The target is peptidyl-prolyl cis-trans isomerase.

Target sequence: MADTPETLTLTLDGGDVTIKFRPDLAPKHVERIAELANEGFYDGVPFHRVIPGFMAQGGDGGRGDGTGGSSKPNLKAEFSAEPHVRGVCSMARTNQPDTANSQFFIVFDDARFLDKQYTVWGEVTDGMDLIDALPKGEPPRAPGKIVKARAA

Starting nanobody, numbered sequentially along its chain: EVQLLESGGGLVQPGGSLRLSCAASGFTFDNVYLSWVRQAPGKGPEWVSGIIWIVDKTYYADSVKGRFTISRDNSKNTLYLQMNSLRAEDTAVYYCAKRLLPSVRGDDDYRGQGTLVTVSS

Co-folded model of the target and the binder:
């Protein structure tokens, strides 16, 4: 009876970011993100890699240094033709395509060189200015953190 | 095998210039982010600048913007850092670093052995 979640709300210090899920593009990635969010996995997790003009990456869930993920199995890629443009939410992975787990990134500006090589699972519909304001760096000196993440 | 070989460091006066080079080999450049990271004595690493190789798109830390220029020569697989208006606080070992984009950090991350830049009067 519970349908696929429609939105993910990321609460940051400055307010809420609303992300529309795209289960039409990446149903298993949407399921994974929603499950982790509602379990509290993303609560307190930093955006540990924020490259101005490119993307903000987070979702480590472990040490917060980009090495971590969840205890759940890695996901198979769900590549699509959806373009990586501003506000797109996509999934980090290793150099192997079927290794996405929990880490994700939000695109600041056109990154079309990622198309068909990374799994797009959502898009920001409100609060992109809060993502723009995240502390920058690899890692930032004082990383922005997800206070709370909830899918509905 | 991945190789990142930095060169061009040295002793320079404040206000001077240096150009660092990083000869890169052993990987495909399709999805590569190369960067310069520096480490001053007694401090942790500090990201300086990065480039998305395939599209020649460049990024800078606020501390170096306007003074440093990252560039690449695709025909030579070489990354450069032109450093102008050098200051004492730029003194550090400068490392060339490779990461996949966007990636889980792991065994595919590489860093060279570094080249020392000393800015001193």
């Amino acid at each position: 009876m519970a349908d696929t979640p429609e939105t993910l709300t990321l609460t940051l210090d400055g307010g809420d970011v609303t992300i529309k899920f795209r289960p039409d593009l990446a149903p298993k990635h949407v399921e994974r993100i929603a499950e982790l969010a509602n379990e509290g996995f993303y609560d307190g997790v930093p955006f540990h890699r924020v490259i101005p003009g490119f993307m903000a990456q987070g979702g480590d869930g472990g040490r917060g240094d980009g090495t971590g993920g969840s205890s759940k199995p890695n996901l198979k890629a769900e590549f699509s033709a959806e373009p990586h443009v501003r506000g797109v939410c996509s999934m980090a992975r290793t150099n192997q395509p079927d290794t996405a787990n929990s880490q994700f990134f939000i695109v600041f500006d056109d990154a079309r060189f990622l198309d068909k090589q990374y799994t797009v699972w959502g898009e920001v519909t409100d609060g992109m200015d809060l993502i723009d304001a995240l502390p920058k760096g690899e890692p930032p000196r004082a990383p922005g953190k997800i206070v709370k993440a909830r899918a509905a | 095998e991945v190789q990142l070989l930095e060169s061009g460091g040295g002793l320079v006066q404040p206000g001077g210039s240096l150009r660092l080079s990083c000869a890169a080999s052993g990987f495909t450049f399709d999805n590569v982010y190369l960067s310069w990271v520096r480490q001053a004595p007694g401090k942790g690493p500090e990201w300086v600048s990065g480039i998305i190789w395939i599209v020649d798109k460049t990024y800078y830390a606020d501390s170096v913007k306007g003074r440093f220029t990252i560039s690449r020569d695709n025909s030579k697989n070489t990354l450069y850092l032109q450093m102008n208006s050098l200051r004492a606080e730029d003194t550090a070992v400068y490392y060339c670093a490779k990461r996949l984009l966007p990636s889980v950090r792991g065994d595919d991350d590489y860093r060279g052995q570094g080249t020392l830049v000393t800015v001193s009067s």

All structures and effects described here are computed rather than measured, with each variant judged at its predicted interface.

The first variant carries I52T in the binder's CDR2, and the predicted effect is strongly negative. In the starting design, I52 rests against the target's F54 and F113. Threonine is smaller and brings a hydroxyl group, which probably suits these aromatic rings poorly. The variant cannot be placed reliably on the target, so its new contacts are unknown. The starting design remains the parent sequence.

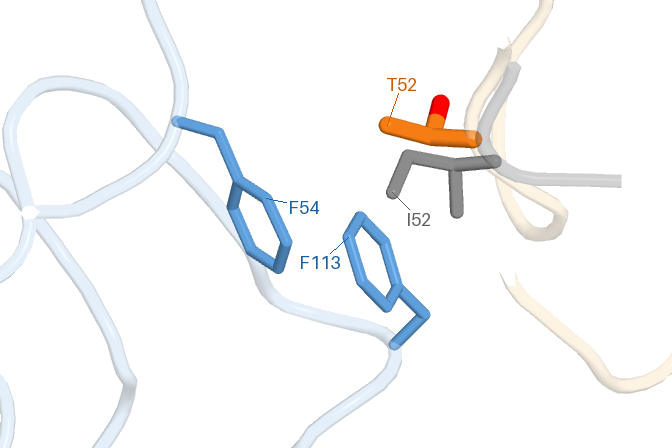
I52T laid onto the parent's pose, with the old side chain in gray, the new one in orange and the target's F54 and F113 in blue. Each close-up shows one of several predicted models, with close polar atoms joined by dashes; some don't hold up in repeat predictions, and the text doesn't count them.

In CDR3, L101Y has a positive predicted effect. The leucine touches the target's F54 and makes a backbone hydrogen bond to its Y118. The tyrosine instead lies against target residues F113, L114 and Y118, with its backbone bonded to R49, while the binder's neighboring P102 takes up the contact with F54. The gain may come from the loop settling differently on this hydrophobic surface, rather than from the ring itself. L101Y joins the parent sequence.

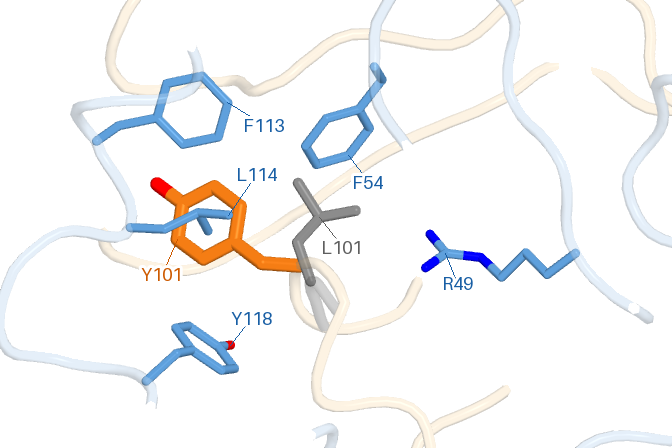
L101Y among the target's R49, F54, F113, L114 and Y118.

Y59F removes a hydroxyl group from CDR2, and the predicted effect is neutral. Either ring sits against the target's I51, G53 and F54, suggesting that the hydroxyl contributes little. Elsewhere, binder D108 gains contact with target N95, and binder R99 stops leaning on target R49. The parent sequence keeps Y59.

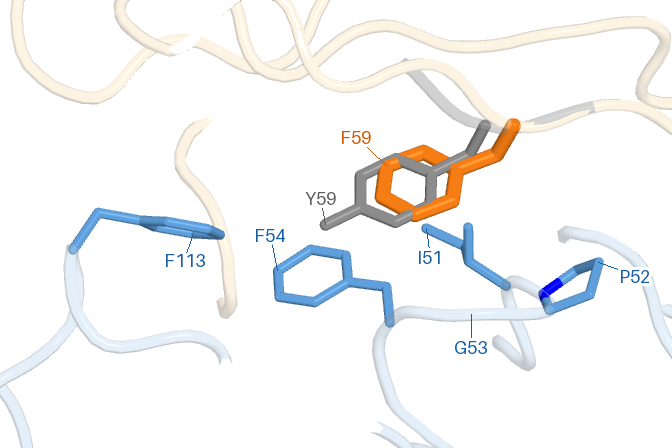
Y59F beside the target's I51, G53 and F54.

Placing tryptophan in CDR3 with P102W gives a negative predicted effect. The proline nestles among the target's F54, M55, F105, L114 and Y118. Tryptophan still reaches F54, M55 and F105 and also meets R49, but it loses L114 and Y118. The large indole seems unable to sit as proline does, a reminder that a hydrophobic pocket also selects for shape. The edit is dropped.

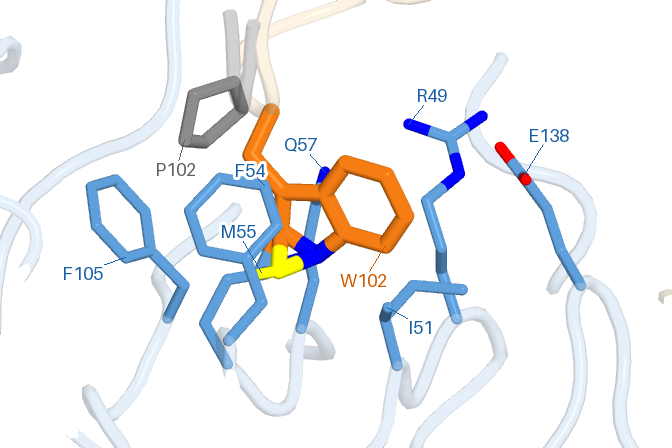
P102W with target residues including R49, F54, M55 and F105.

For Y59W, back in CDR2, the predicted effect is strongly negative. Tryptophan keeps the tyrosine's contacts with the target's I51, G53 and F54 and extends to F113. However, binder Y101 no longer rests against target Y118, and its backbone hydrogen bond moves from target R49 to Y118. The bulkier ring may disturb CDR3, which shares this surface, so an added contact need not mean a better design. Y59 stays.

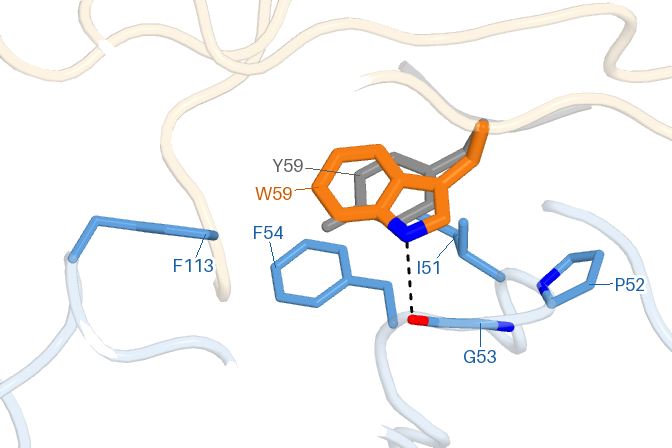
Y59W near the target's I51, G53, F54 and F113.

The CDR3 edit R99V has a negative predicted effect. Binder R99 lies against target R49, bringing like charges close together, whereas valine only grazes that residue. Removing the repulsion might seem helpful, but the long side chain may also support the loop. Without it, binder Y101 trades its packing against target Y118 for F54 and switches its backbone bond from R49 to Y118. Binder P102 loses target F54, and binder R105 now brings its own positive charge near target R49. The parent sequence retains R99.

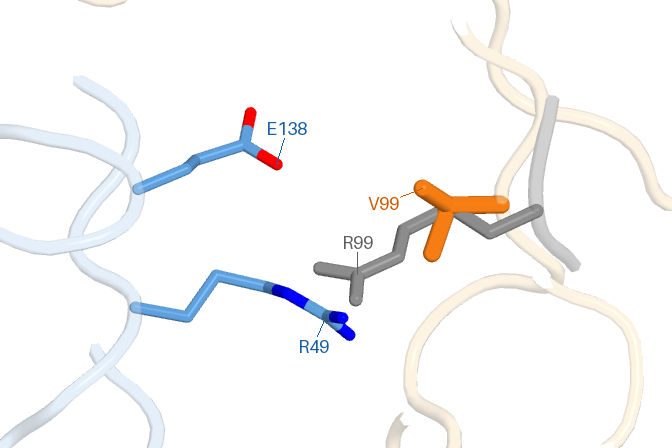
R99V with the target's R49 and E138.

I52E introduces an acidic side chain into CDR2, with a strongly negative predicted effect. The isoleucine covers the target's F54 and F113, but no dependable arrangement of the complex emerges with glutamate. A likely reason is the cost of burying a charge against nonpolar rings. Together with I52T, this suggests that the position needs a hydrophobic residue, and I52 is kept.

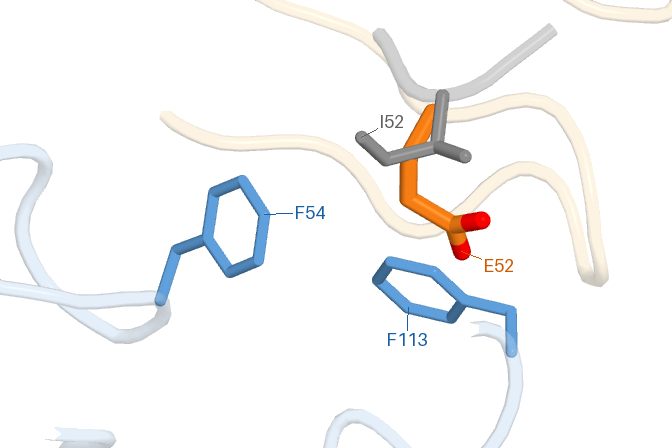
I52E superimposed on the parent's pose, next to the target's F54 and F113.

With S103R in CDR3, the predicted effect is negative. The serine only brushes the target's R93. The arginine variant makes a backbone hydrogen bond to target Q57, but its long side chain finds no steady partner, and binder R99 loses its packing against target R49. These contacts do not fully explain the result, although extra bulk and positive charge may be unwelcome near R93. The edit is not carried forward.

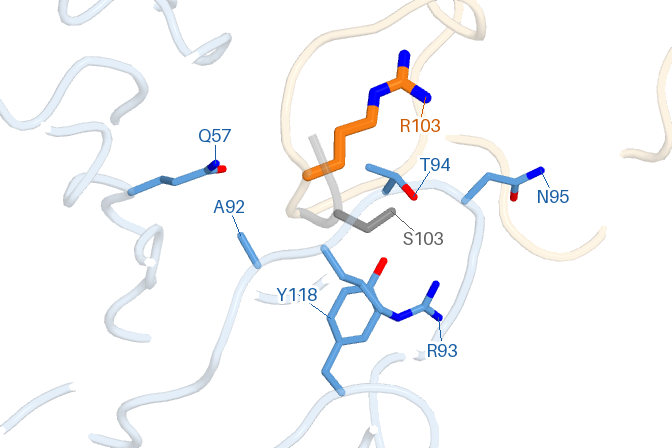
S103R amid the target's Q57, A92, R93, T94 and N95.

P102A puts alanine in CDR3, and its predicted effect is positive. Alanine gives up the proline's contacts with the target's F54, M55 and L114 while keeping F105 and Y118. In exchange, its backbone forms hydrogen bonds to the backbone of target R93 and to Y118. Binder V104 also reaches target A92, and binder D108 touches and hydrogen bonds to target N95. Unlike proline, alanine has a backbone NH and no ring restricting its conformation, which plausibly lets the loop align its main chain with the target. The parent sequence now carries L101Y and P102A.

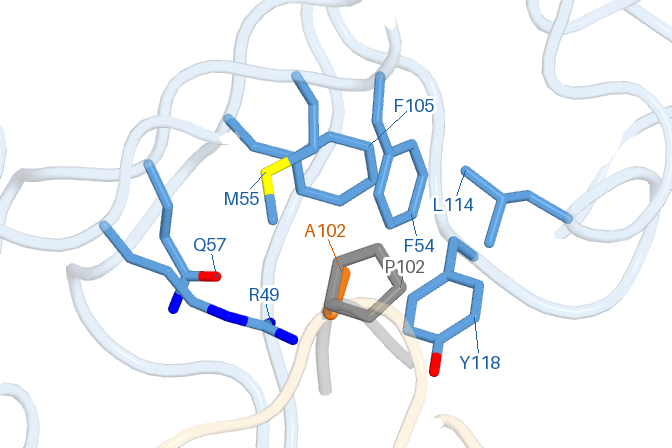
P102A surrounded by the target's F54, M55, F105, L114 and Y118.

In CDR1, Y33P produces a strongly negative predicted effect. The tyrosine leans on the target's I51 and hydrogen bonds to its E138, while proline makes no lasting contact. The losses spread to CDR3, where binder R99 and Y101 no longer lie against target R49 and Y118, respectively, and binder D108 loses its hydrogen bond to target N95. Both the missing phenol and proline's backbone constraint could contribute. Y33 remains.

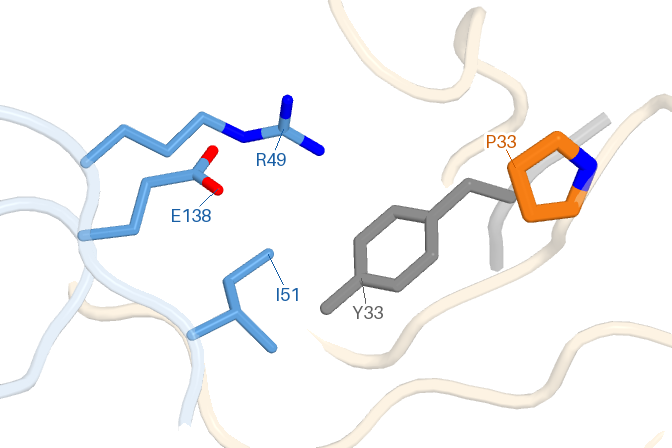
Y33P alongside the target's R49, I51 and E138.

Y101L returns this CDR3 position to leucine, and the predicted effect is neutral. Leucine now reproduces the tyrosine's contacts, lying against the target's F113, L114 and Y118 with a backbone hydrogen bond to R49. Tyrosine is favored when binder position 102 is proline, but with alanine there, the loop apparently reaches the same arrangement with either residue. The value of an edit can therefore depend on its neighbors. The parent sequence keeps Y101.

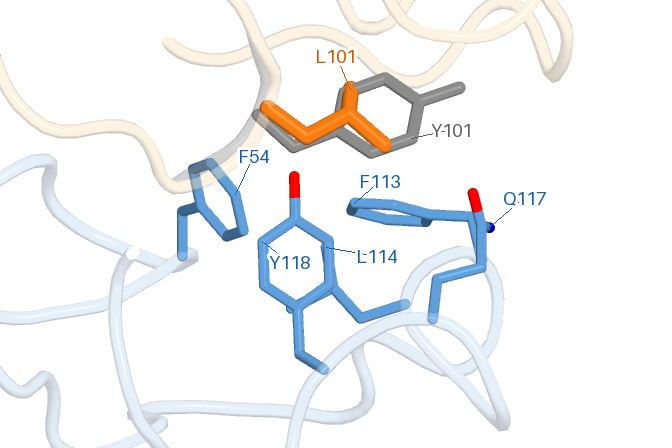
Y101L with target residues including F113, L114 and Y118.

Shortening a CDR2 side chain through I52V leaves the prediction essentially unchanged. Isoleucine touches the target's F54 and F113, whereas valine reaches only F113. Valine is close to threonine in size and shape, so its tolerance here suggests that the harm from I52T comes mainly from polarity. With no gain from the edit, I52 stays.

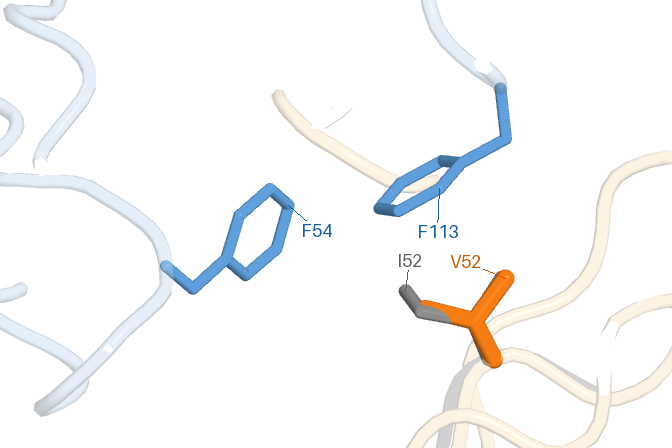
I52V beside the target's F54 and F113.

K57R exchanges one basic CDR2 residue for another, with a neutral predicted effect. Lysine and arginine each hydrogen bond to the backbone of the target's D110. Either long donor seems adequate, and the larger guanidinium group finds nothing further to engage. The parent sequence is unchanged.

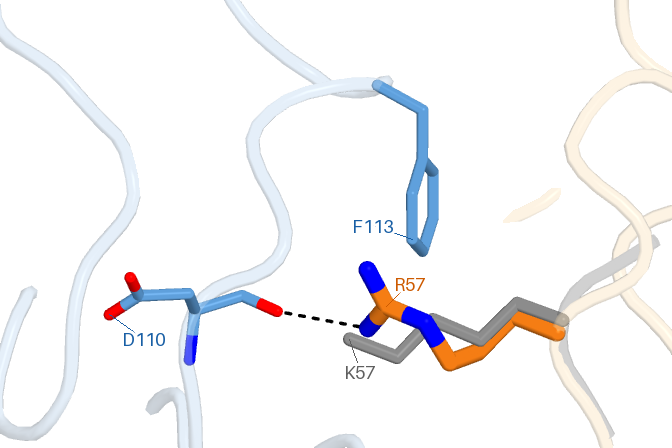
K57R near the target's D110 and F113.

The predicted effect of S103G, which removes a CDR3 side chain, is positive. In this parent sequence the serine already makes a backbone hydrogen bond to the target's Q57, and glycine preserves it. Nearby, binder L100 gains a backbone hydrogen bond to target R49, while binder V104 loses contact with target A92. Glycine's small size and conformational freedom may help the main chain fit, a reading consistent with the poorer result for arginine. S103G is carried forward.

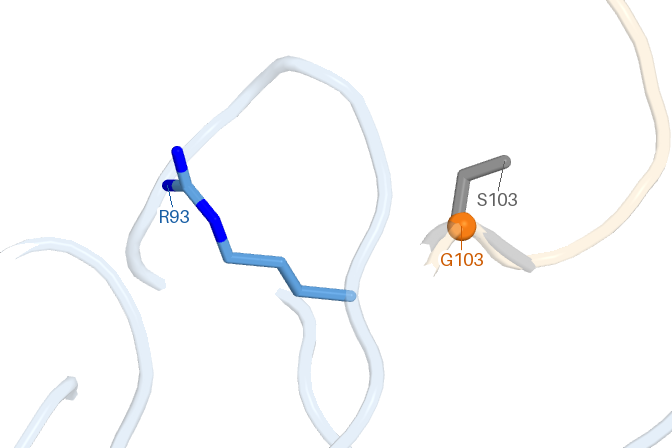
S103G next to the target's R93.

Further along CDR3, D108N has no appreciable predicted effect. The aspartate rests against the target's N95 and hydrogen bonds to its backbone. Asparagine stays in contact but lacks that bond, which suggests that neither the bond nor the negative charge is decisive. D108 is retained.

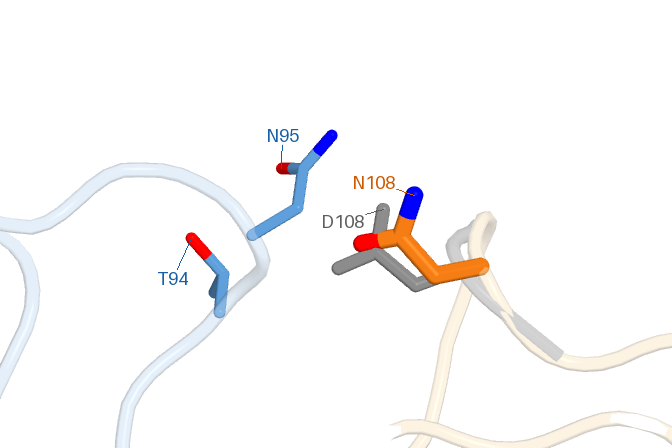
D108N with the target's T94 and N95.

For D108Q, a longer amide at the same position, the predicted effect is neutral. Like aspartate, glutamine lies against the target's N95, and it forms its own hydrogen bond to that residue. The site appears to accept several polar side chains about equally well, and the parent sequence stays as it is.

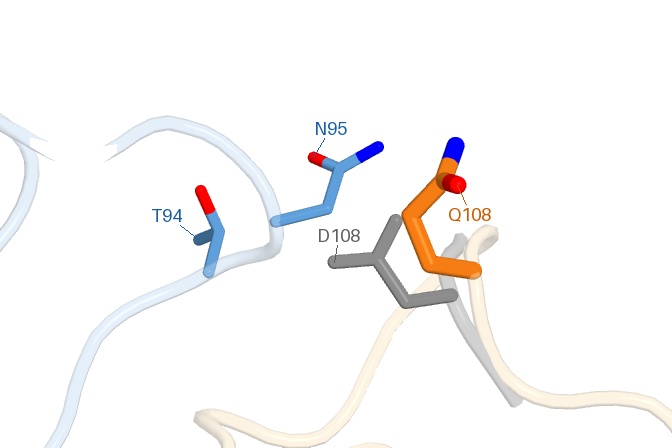
D108Q alongside the target's T94 and N95.

The best design overall combines L101Y, P102A and S103G, all in CDR3. Relative to the starting design, the predicted effect is strongly positive, and the interface is modelled with confidence.

Final sequence: EVQLLESGGGLVQPGGSLRLSCAASGFTFDNVYLSWVRQAPGKGPEWVSGIIWIVDKTYYADSVKGRFTISRDNSKNTLYLQMNSLRAEDTAVYYCAKRLYAGVRGDDDYRGQGTLVTVSS

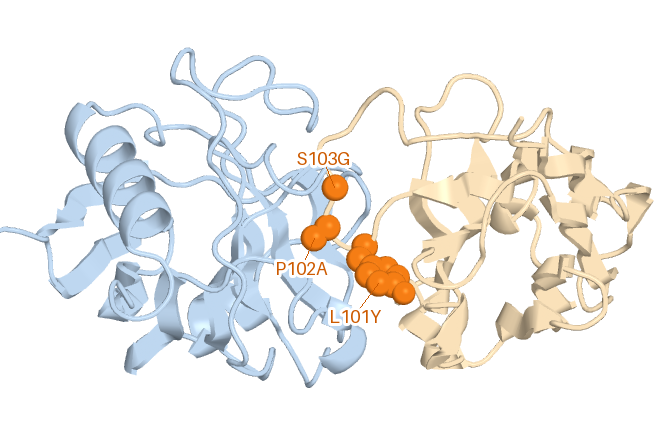
The whole final complex, with the target in pale blue, the binder in pale orange and the side chains that differ from the start as orange spheres.

Against this target, the predictions favor a CDR3 that hydrogen bonds through its backbone, with binder residues 100 to 105 engaging the target's R49, Q57, G66, R93 and Y118. Small residues suit the middle of that stretch, with alanine at 102 and glycine at 103. Binder position 101 covers the target's F113, L114 and Y118, using tyrosine or, once A102 is present, leucine. At binder position 99, arginine is preferred to valine despite the like charge of target R49.

Around this loop, the predictions favor keeping binder Y33 against the target's I51 and E138, isoleucine or valine at 52 against the target's F113, and tyrosine or phenylalanine at 59 over the target's I51, G53 and F54. The polar positions are more permissive, with lysine or arginine serving at binder position 57 and aspartate, asparagine or glutamine at 108. The choices predicted to be worth avoiding are a polar or charged residue at 52, proline at 33, tryptophan at 59 or 102, and arginine at 103.